How can a small protein grip a surface where flat aromatic rings sit among charged side chains? The rings offer area to bury, but the charges are comfortable in water and costly to cover without a partner. That is the problem posed by this largely helical site on an AsnC family transcriptional regulator from Hyphomicrobiales. All the structures and binding effects described here are inferred by computation, not observed in experiments.

The target's sequence is: MLFEYTRRRGVRSPVTDAPTFRVGKLAQAKTADQTGADLSDLIDRSYNYHSPRELHWHLAERLGLAPAAVRIRETAAA

The starting design is a minibinder of 67 residues: DPDDPFTEEDALIMMEFLYHKYKKDPGITREEIRETVRRLVTISPETAEAIVRGFYRLVEEMARKAQ

Structure prediction before any mutation:
Amino acid sequence: MLFEYTRRRGVRSPVTDAPTFRVGKLAQAKTADQTGADLSDLIDRSYNYHSPRELHWHLAERLGLAPAAVRIRETAAA
Amino acid sequence: DPDDPFTEEDALIMMEFLYHKYKKDPGITREEIRETVRRLVTISPETAEAIVRGFYRLVEEMARKAQ
């Protein structure tokens, strides 16, 4: 499955002292047969992610999918 | 990117991820935490065990600071 997301500015991590991002919108990528579904309610949009890899971990765990079955892509806000 | 190598920074982020996920779960076992790591990333058993130890240190340290 391919998911598309937008970034918002996150809060700098007190643990790692690194910048973070939050998710603005999450949707399943459109296909010829489907309209992309808004899936923003699947995640905590106030969570501060250090990297897309951490978001990928959260999605895989939330959906009960193997990590290889999940792909993510950042998009610009519409 | 899933193709990127697993770094020391990724290990620290995984420890924080595990802490957030399990900090209020007193019934969680070490083996269950290992299985979560194994599901999410392909890394050596030594690196996975170091992450699990780091999780328990983080839990202990946060509990001590709350006193």

Every mutation is made in the binder, and each mutant is built from, and compared with, the best design so far.

## Position 40, histidine

What happens to binding when the binder carries leucine 40 to histidine? Predicted binding stays about level. Leu40, in the second helix, rests against the target's Trp57 and Glu61. Histidine keeps both contacts, reaches the target's Pro67 and forms a hydrogen bond to Glu61. The cost of taking a polar ring out of water may cancel those gains. Leucine stays.

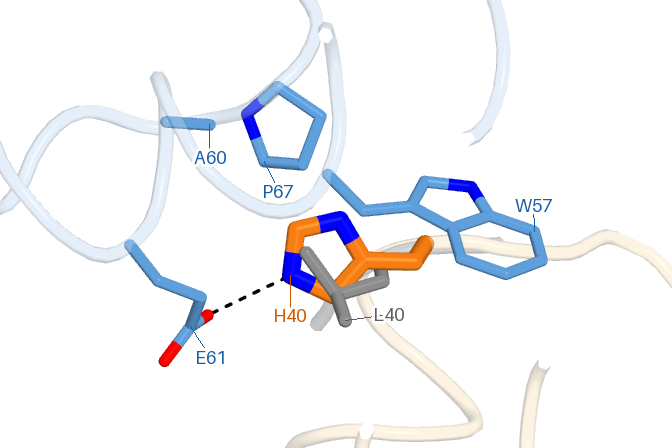
Leucine 40 (gray) to histidine (orange), with the target's Trp57, Ala60, Glu61 and Pro67 in blue. In every panel, a dashed line is a polar contact in that particular model; the description keeps to bonds found in a majority of the models.

## Position 6, leucine

Is binding impaired by changing phenylalanine 6 to leucine? Yes, it is predicted to weaken. Phe6 extends from the binder's opening loop to lie against the target's Trp57, whereas the mutant cannot be placed on the target with confidence. Leucine is also hydrophobic, so the size or flat face of the ring probably matters.

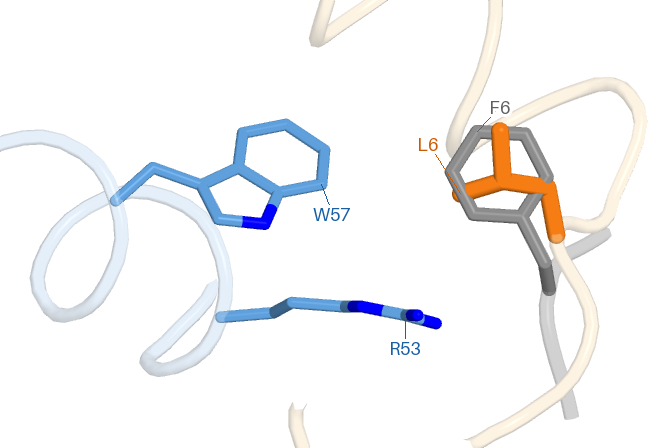
Phenylalanine 6 to leucine, beside the target's Arg53 and Trp57.

## Position 13, serine

Does isoleucine 13 to serine tend to improve or spoil binding? In the predictions it seems to do neither. Ile13, in the first helix, touches the target's His50, Glu54 and Trp57. The smaller, polar serine loses Glu54 but still meets both rings, which may be enough. With no clear gain, isoleucine is retained.

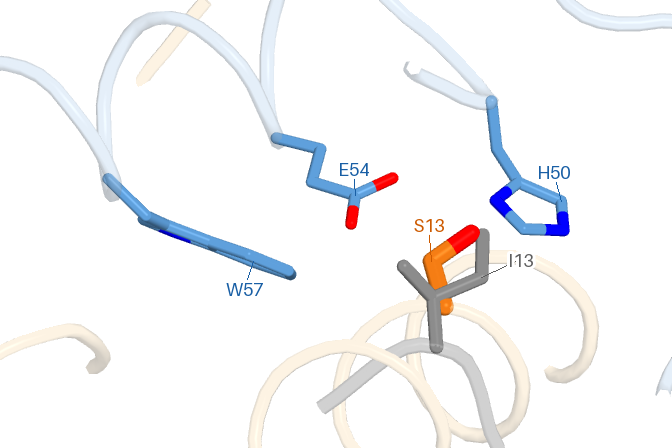
Isoleucine 13 to serine, with the target's His50, Glu54 and Trp57.

## Position 21, tyrosine

What does lysine 21 to tyrosine do to binding? Modelled binding deteriorates. From the first helix, Lys21 makes a salt bridge with the target's Glu61. Tyrosine has no positive charge to offer that carboxylate, a likely reason why no reliable complex emerges for this mutant.

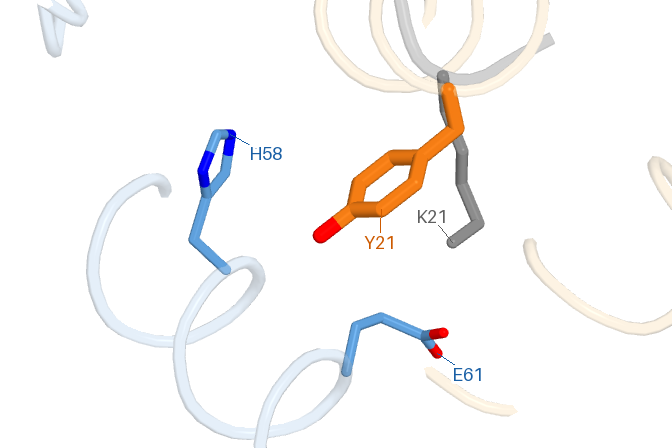
Lysine 21 to tyrosine, near the target's His58 and Glu61.

## Position 5, leucine

Does binding suffer from proline 5 to leucine? Yes, it is expected to. Pro5, in the opening loop, uses its backbone to form a hydrogen bond with the target's Arg53. With leucine, the binder's placement becomes uncertain. Leucine has the same backbone carbonyl, so what goes missing may be the stiffness with which proline holds the loop in shape.

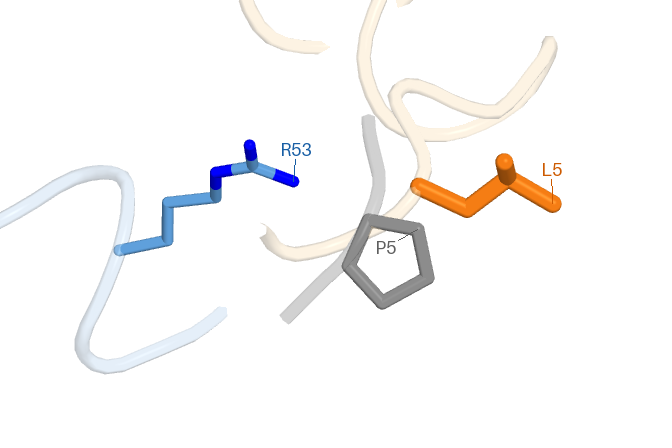
Proline 5 to leucine, next to the target's Arg53.

## Position 20, arginine

Is histidine 20 to arginine more likely to help binding or to spoil it? The computation suggests that it spoils it. His20, in the first helix, leans on Tyr47 in a target loop, and the mutant yields no trustworthy bound structure. A compact ring plausibly suits that tyrosine better than a long, flexible, charged chain does.

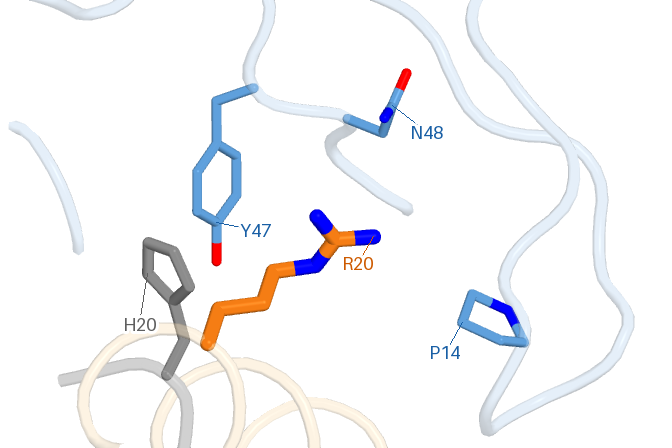
Histidine 20 to arginine, with the target's Pro14, Tyr47 and Asn48.

## Position 4, tryptophan

What happens when the binder carries aspartate 4 to tryptophan? Binding is predicted to decline. The backbone of Asp4, in the opening loop, forms a hydrogen bond with the target's Arg53. How the mutant would sit on the target is unclear, but a bulky ring replacing a small acid could disturb the loop's approach to this arginine.

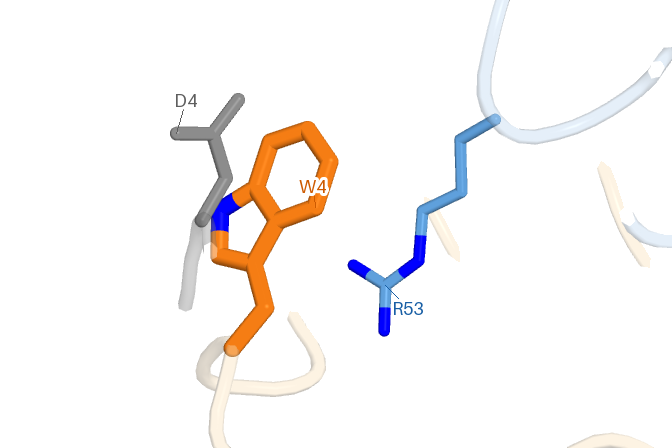
Aspartate 4 to tryptophan, beside the target's Arg53.

## Position 36, tyrosine

Is binding harmed by threonine 36 to tyrosine? Yes, according to the prediction. Thr36, in the second helix, only grazes the target's Glu61, yet the mutant finds no convincing way to dock. So faint a contact does not explain the loss, though the larger ring might crowd its neighbors.

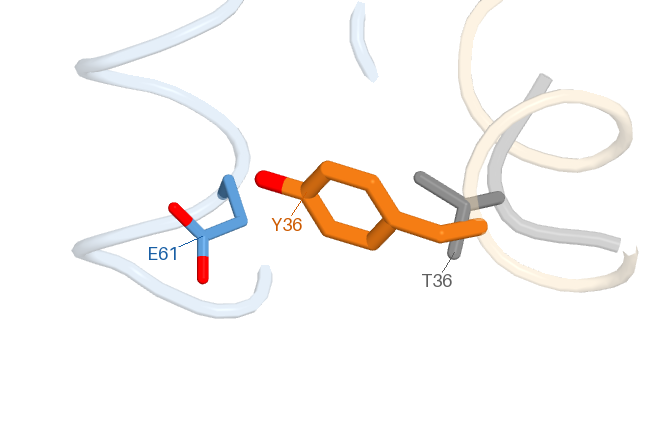
Threonine 36 to tyrosine, near the target's Glu61.

## Position 17, threonine

Would phenylalanine 17 to threonine improve binding or spoil it? It is expected to spoil it. Phe17 projects from the first helix onto the target's Trp57 and His58. Threonine is probably too short and polar to cover those rings, and the modelled complex is no longer dependable.

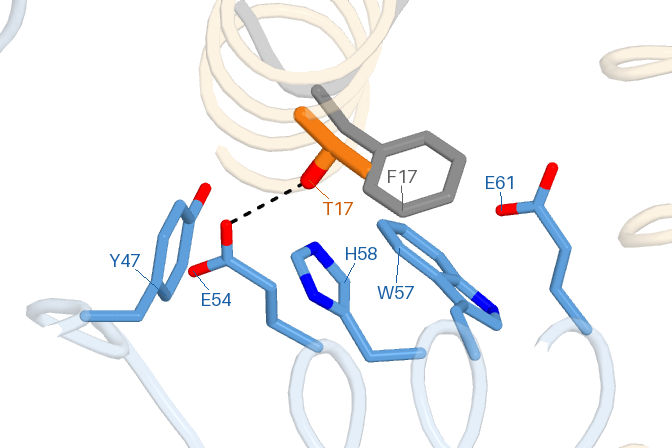
Phenylalanine 17 to threonine, among the target's Tyr47, Glu54, Trp57, His58 and Glu61.

## Position 10, glutamate

How does binding respond to aspartate 10 to glutamate? Computed binding worsens. Asp10, in the first helix, lies against the target's Arg53 and forms a salt bridge with it. Glutamate keeps the charge but adds a methylene group, and the bound arrangement falls into doubt. The reach of the acid appears to matter.

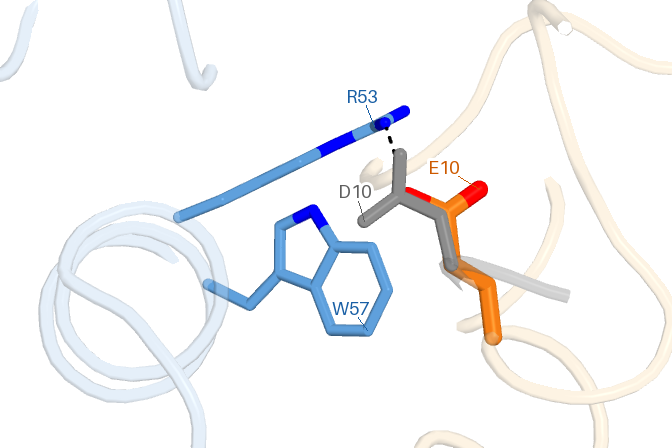
Aspartate 10 to glutamate, with the target's Arg53 and Trp57.

## Position 10, asparagine

Is binding impaired by aspartate 10 to asparagine? Yes, it is modelled as weaker. Asparagine is about the size of aspartate but neutral, so it cannot keep the salt bridge to the target's Arg53, and no credible complex results. Together with the glutamate mutant, this suggests that the position needs both negative charge and short length.

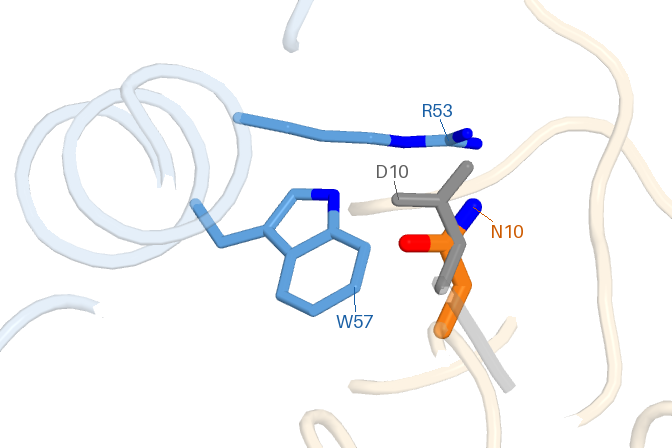
Aspartate 10 to asparagine, with the target's Arg53 and Trp57.

## Position 14, tyrosine

Does methionine 14 to tyrosine tend to help or hinder binding? It hinders predicted binding. Met14, in the first helix, nestles against the target's Trp57, while the mutant's position on the target is unresolved. A flexible methionine can presumably mold itself to the tryptophan where a rigid ring cannot.

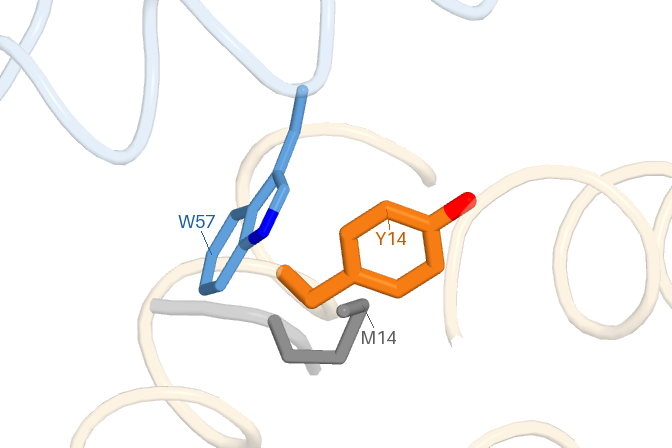
Methionine 14 to tyrosine, beside the target's Trp57.

## Position 16, isoleucine

What becomes of binding with glutamate 16 to isoleucine? Predicted binding improves greatly. Glu16, in the first helix, touches Val15 in a target loop. Isoleucine keeps that contact and adds the target's His50, while the binder's Leu12 now meets the target's Thr16.

A branched hydrocarbon is a natural partner for valine and for the face of a histidine ring. It probably extends the buried surface while avoiding the cost of stripping water from a carboxylate. This mutant becomes the best design so far, and Ile16 is carried forward.

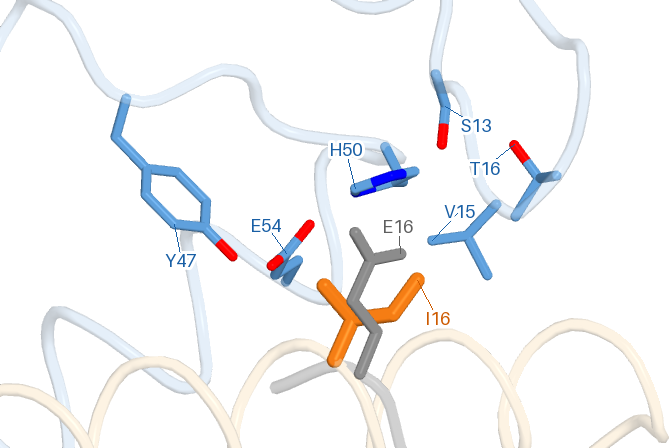
Glutamate 16 to isoleucine, with target residues including Val15, Thr16 and His50.

## Position 4, tryptophan alongside Ile16

With Ile16 in the binder, is binding impaired by aspartate 4 to tryptophan? Yes, it is again predicted to weaken. This time the contacts can be read: tryptophan lies against the target's Arg53, but the backbone hydrogen bond that Asp4 makes is gone. Added bulk seems a poor trade for that bond and for a negative charge near arginine. Aspartate stays.

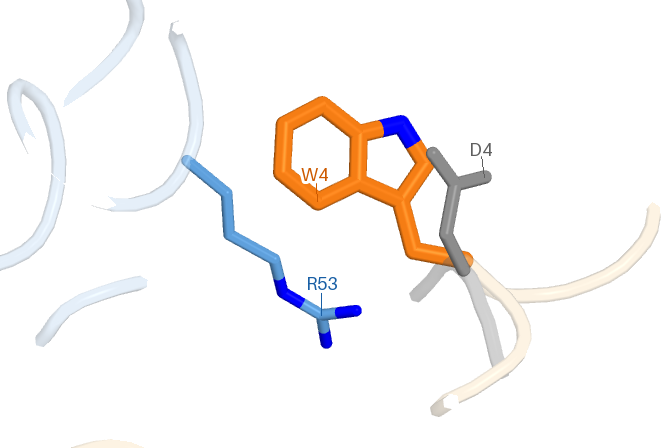
Aspartate 4 to tryptophan, with the target's Arg53.

## Position 17, leucine

Does phenylalanine 17 to leucine tend to improve or spoil binding? It spoils computed binding badly. In the best design so far, Phe17 touches the target's Trp57, His58 and Glu61. Leucine still reaches the rings but loses Glu61. Since threonine also does worse here, the likeliest lesson is that the site wants a broad aromatic face, which neither replacement supplies. Phenylalanine is kept.

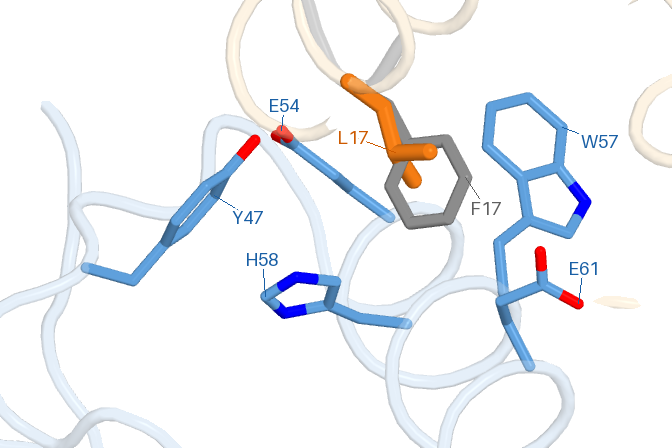
Phenylalanine 17 to leucine, among the target's Tyr47, Glu54, Trp57, His58 and Glu61.

## Position 1, serine

What happens to binding when the binder carries aspartate 1 to serine? It is predicted to improve. At the tip of the opening loop, aspartate and serine alike merely brush the target's Arg53, so the contacts do not explain the gain. Removing a charge might ease repulsion within this acidic stretch of the binder. Ser1 joins Ile16 in the best design so far.

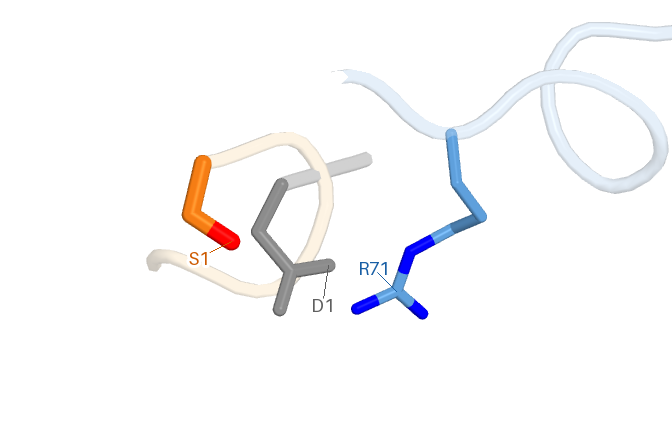
Aspartate 1 to serine, with the target's Arg71.

## Position 59, arginine

Is binding impaired by valine 59 to arginine? Not at all; predicted binding is enhanced. This position is in the third helix, where neither side chain keeps a lasting contact with the target. Elsewhere, the binder's Phe17 gains contact with the target's Glu54 and loses it with Glu61. A small shift in how the binder sits may be involved, but the contacts leave the cause open. Arg59 is kept.

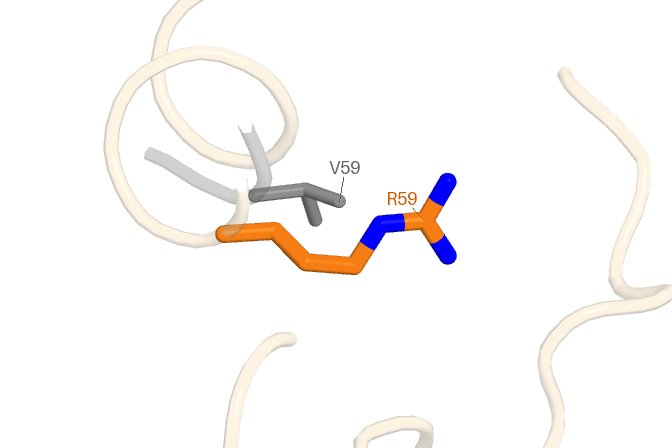
Valine 59 to arginine, with no target residue near enough to be shown.

## What the target asks of a binder

The best design overall combines aspartate 1 to serine, glutamate 16 to isoleucine and valine 59 to arginine. It is predicted to bind far better than the starting design, and its interface is modelled with confidence.

Its sequence is: SPDDPFTEEDALIMMIFLYHKYKKDPGITREEIRETVRRLVTISPETAEAIVRGFYRLREEMARKAQ

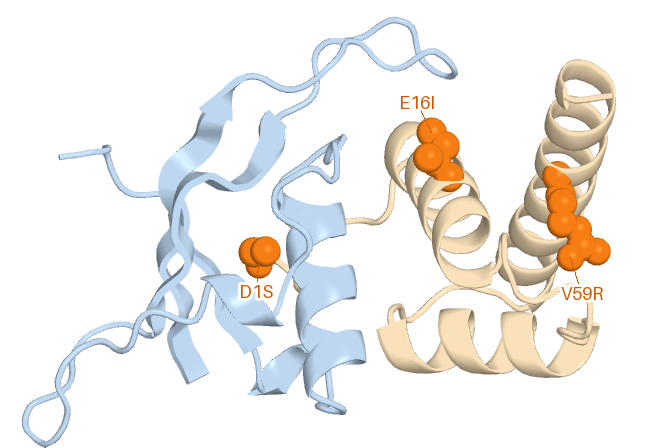
The whole final complex, with the target in pale blue, the binder in pale orange and the side chains that differ from the start as orange spheres.

The predictions favor a hydrophobic cluster around the target's Trp57, supplied by the binder's Phe6, Ile13, Met14, Phe17, Leu40 and Val41. Within it, they prefer aromatic rings at positions 6 and 17 and a pliable methionine at 14, while 13 tolerates serine and 40 tolerates histidine. Beside this cluster, they favor a branched hydrophobic residue at 16 against the target's Val15 and His50, and a compact ring at 20 against the target's Tyr47.

Around that core, the favored design pairs up the target's charges. The target's Arg53 takes a short acid at binder position 10, along with backbone hydrogen bonds from the binder's Asp4 and Pro5. The target's Glu61 takes positive partners, the binder's Lys21 and Arg39. In the final model the binder's Asp3 also forms a salt bridge with the target's Arg71, and its Pro2 rests on the target's Histidine at position 56, though no mutant tests either. Serine at 1 and arginine at 59 are favored without any firm contact of their own.

The predictions argue against shrinking the binder's rings at 6 and 17, removing the charges at 10 and 21, lengthening the acid at 10, and leaving an acid at 16. They also disfavor leucine in place of proline at 5, arginine at 20, and bulky aromatics at 4, 14 or 36.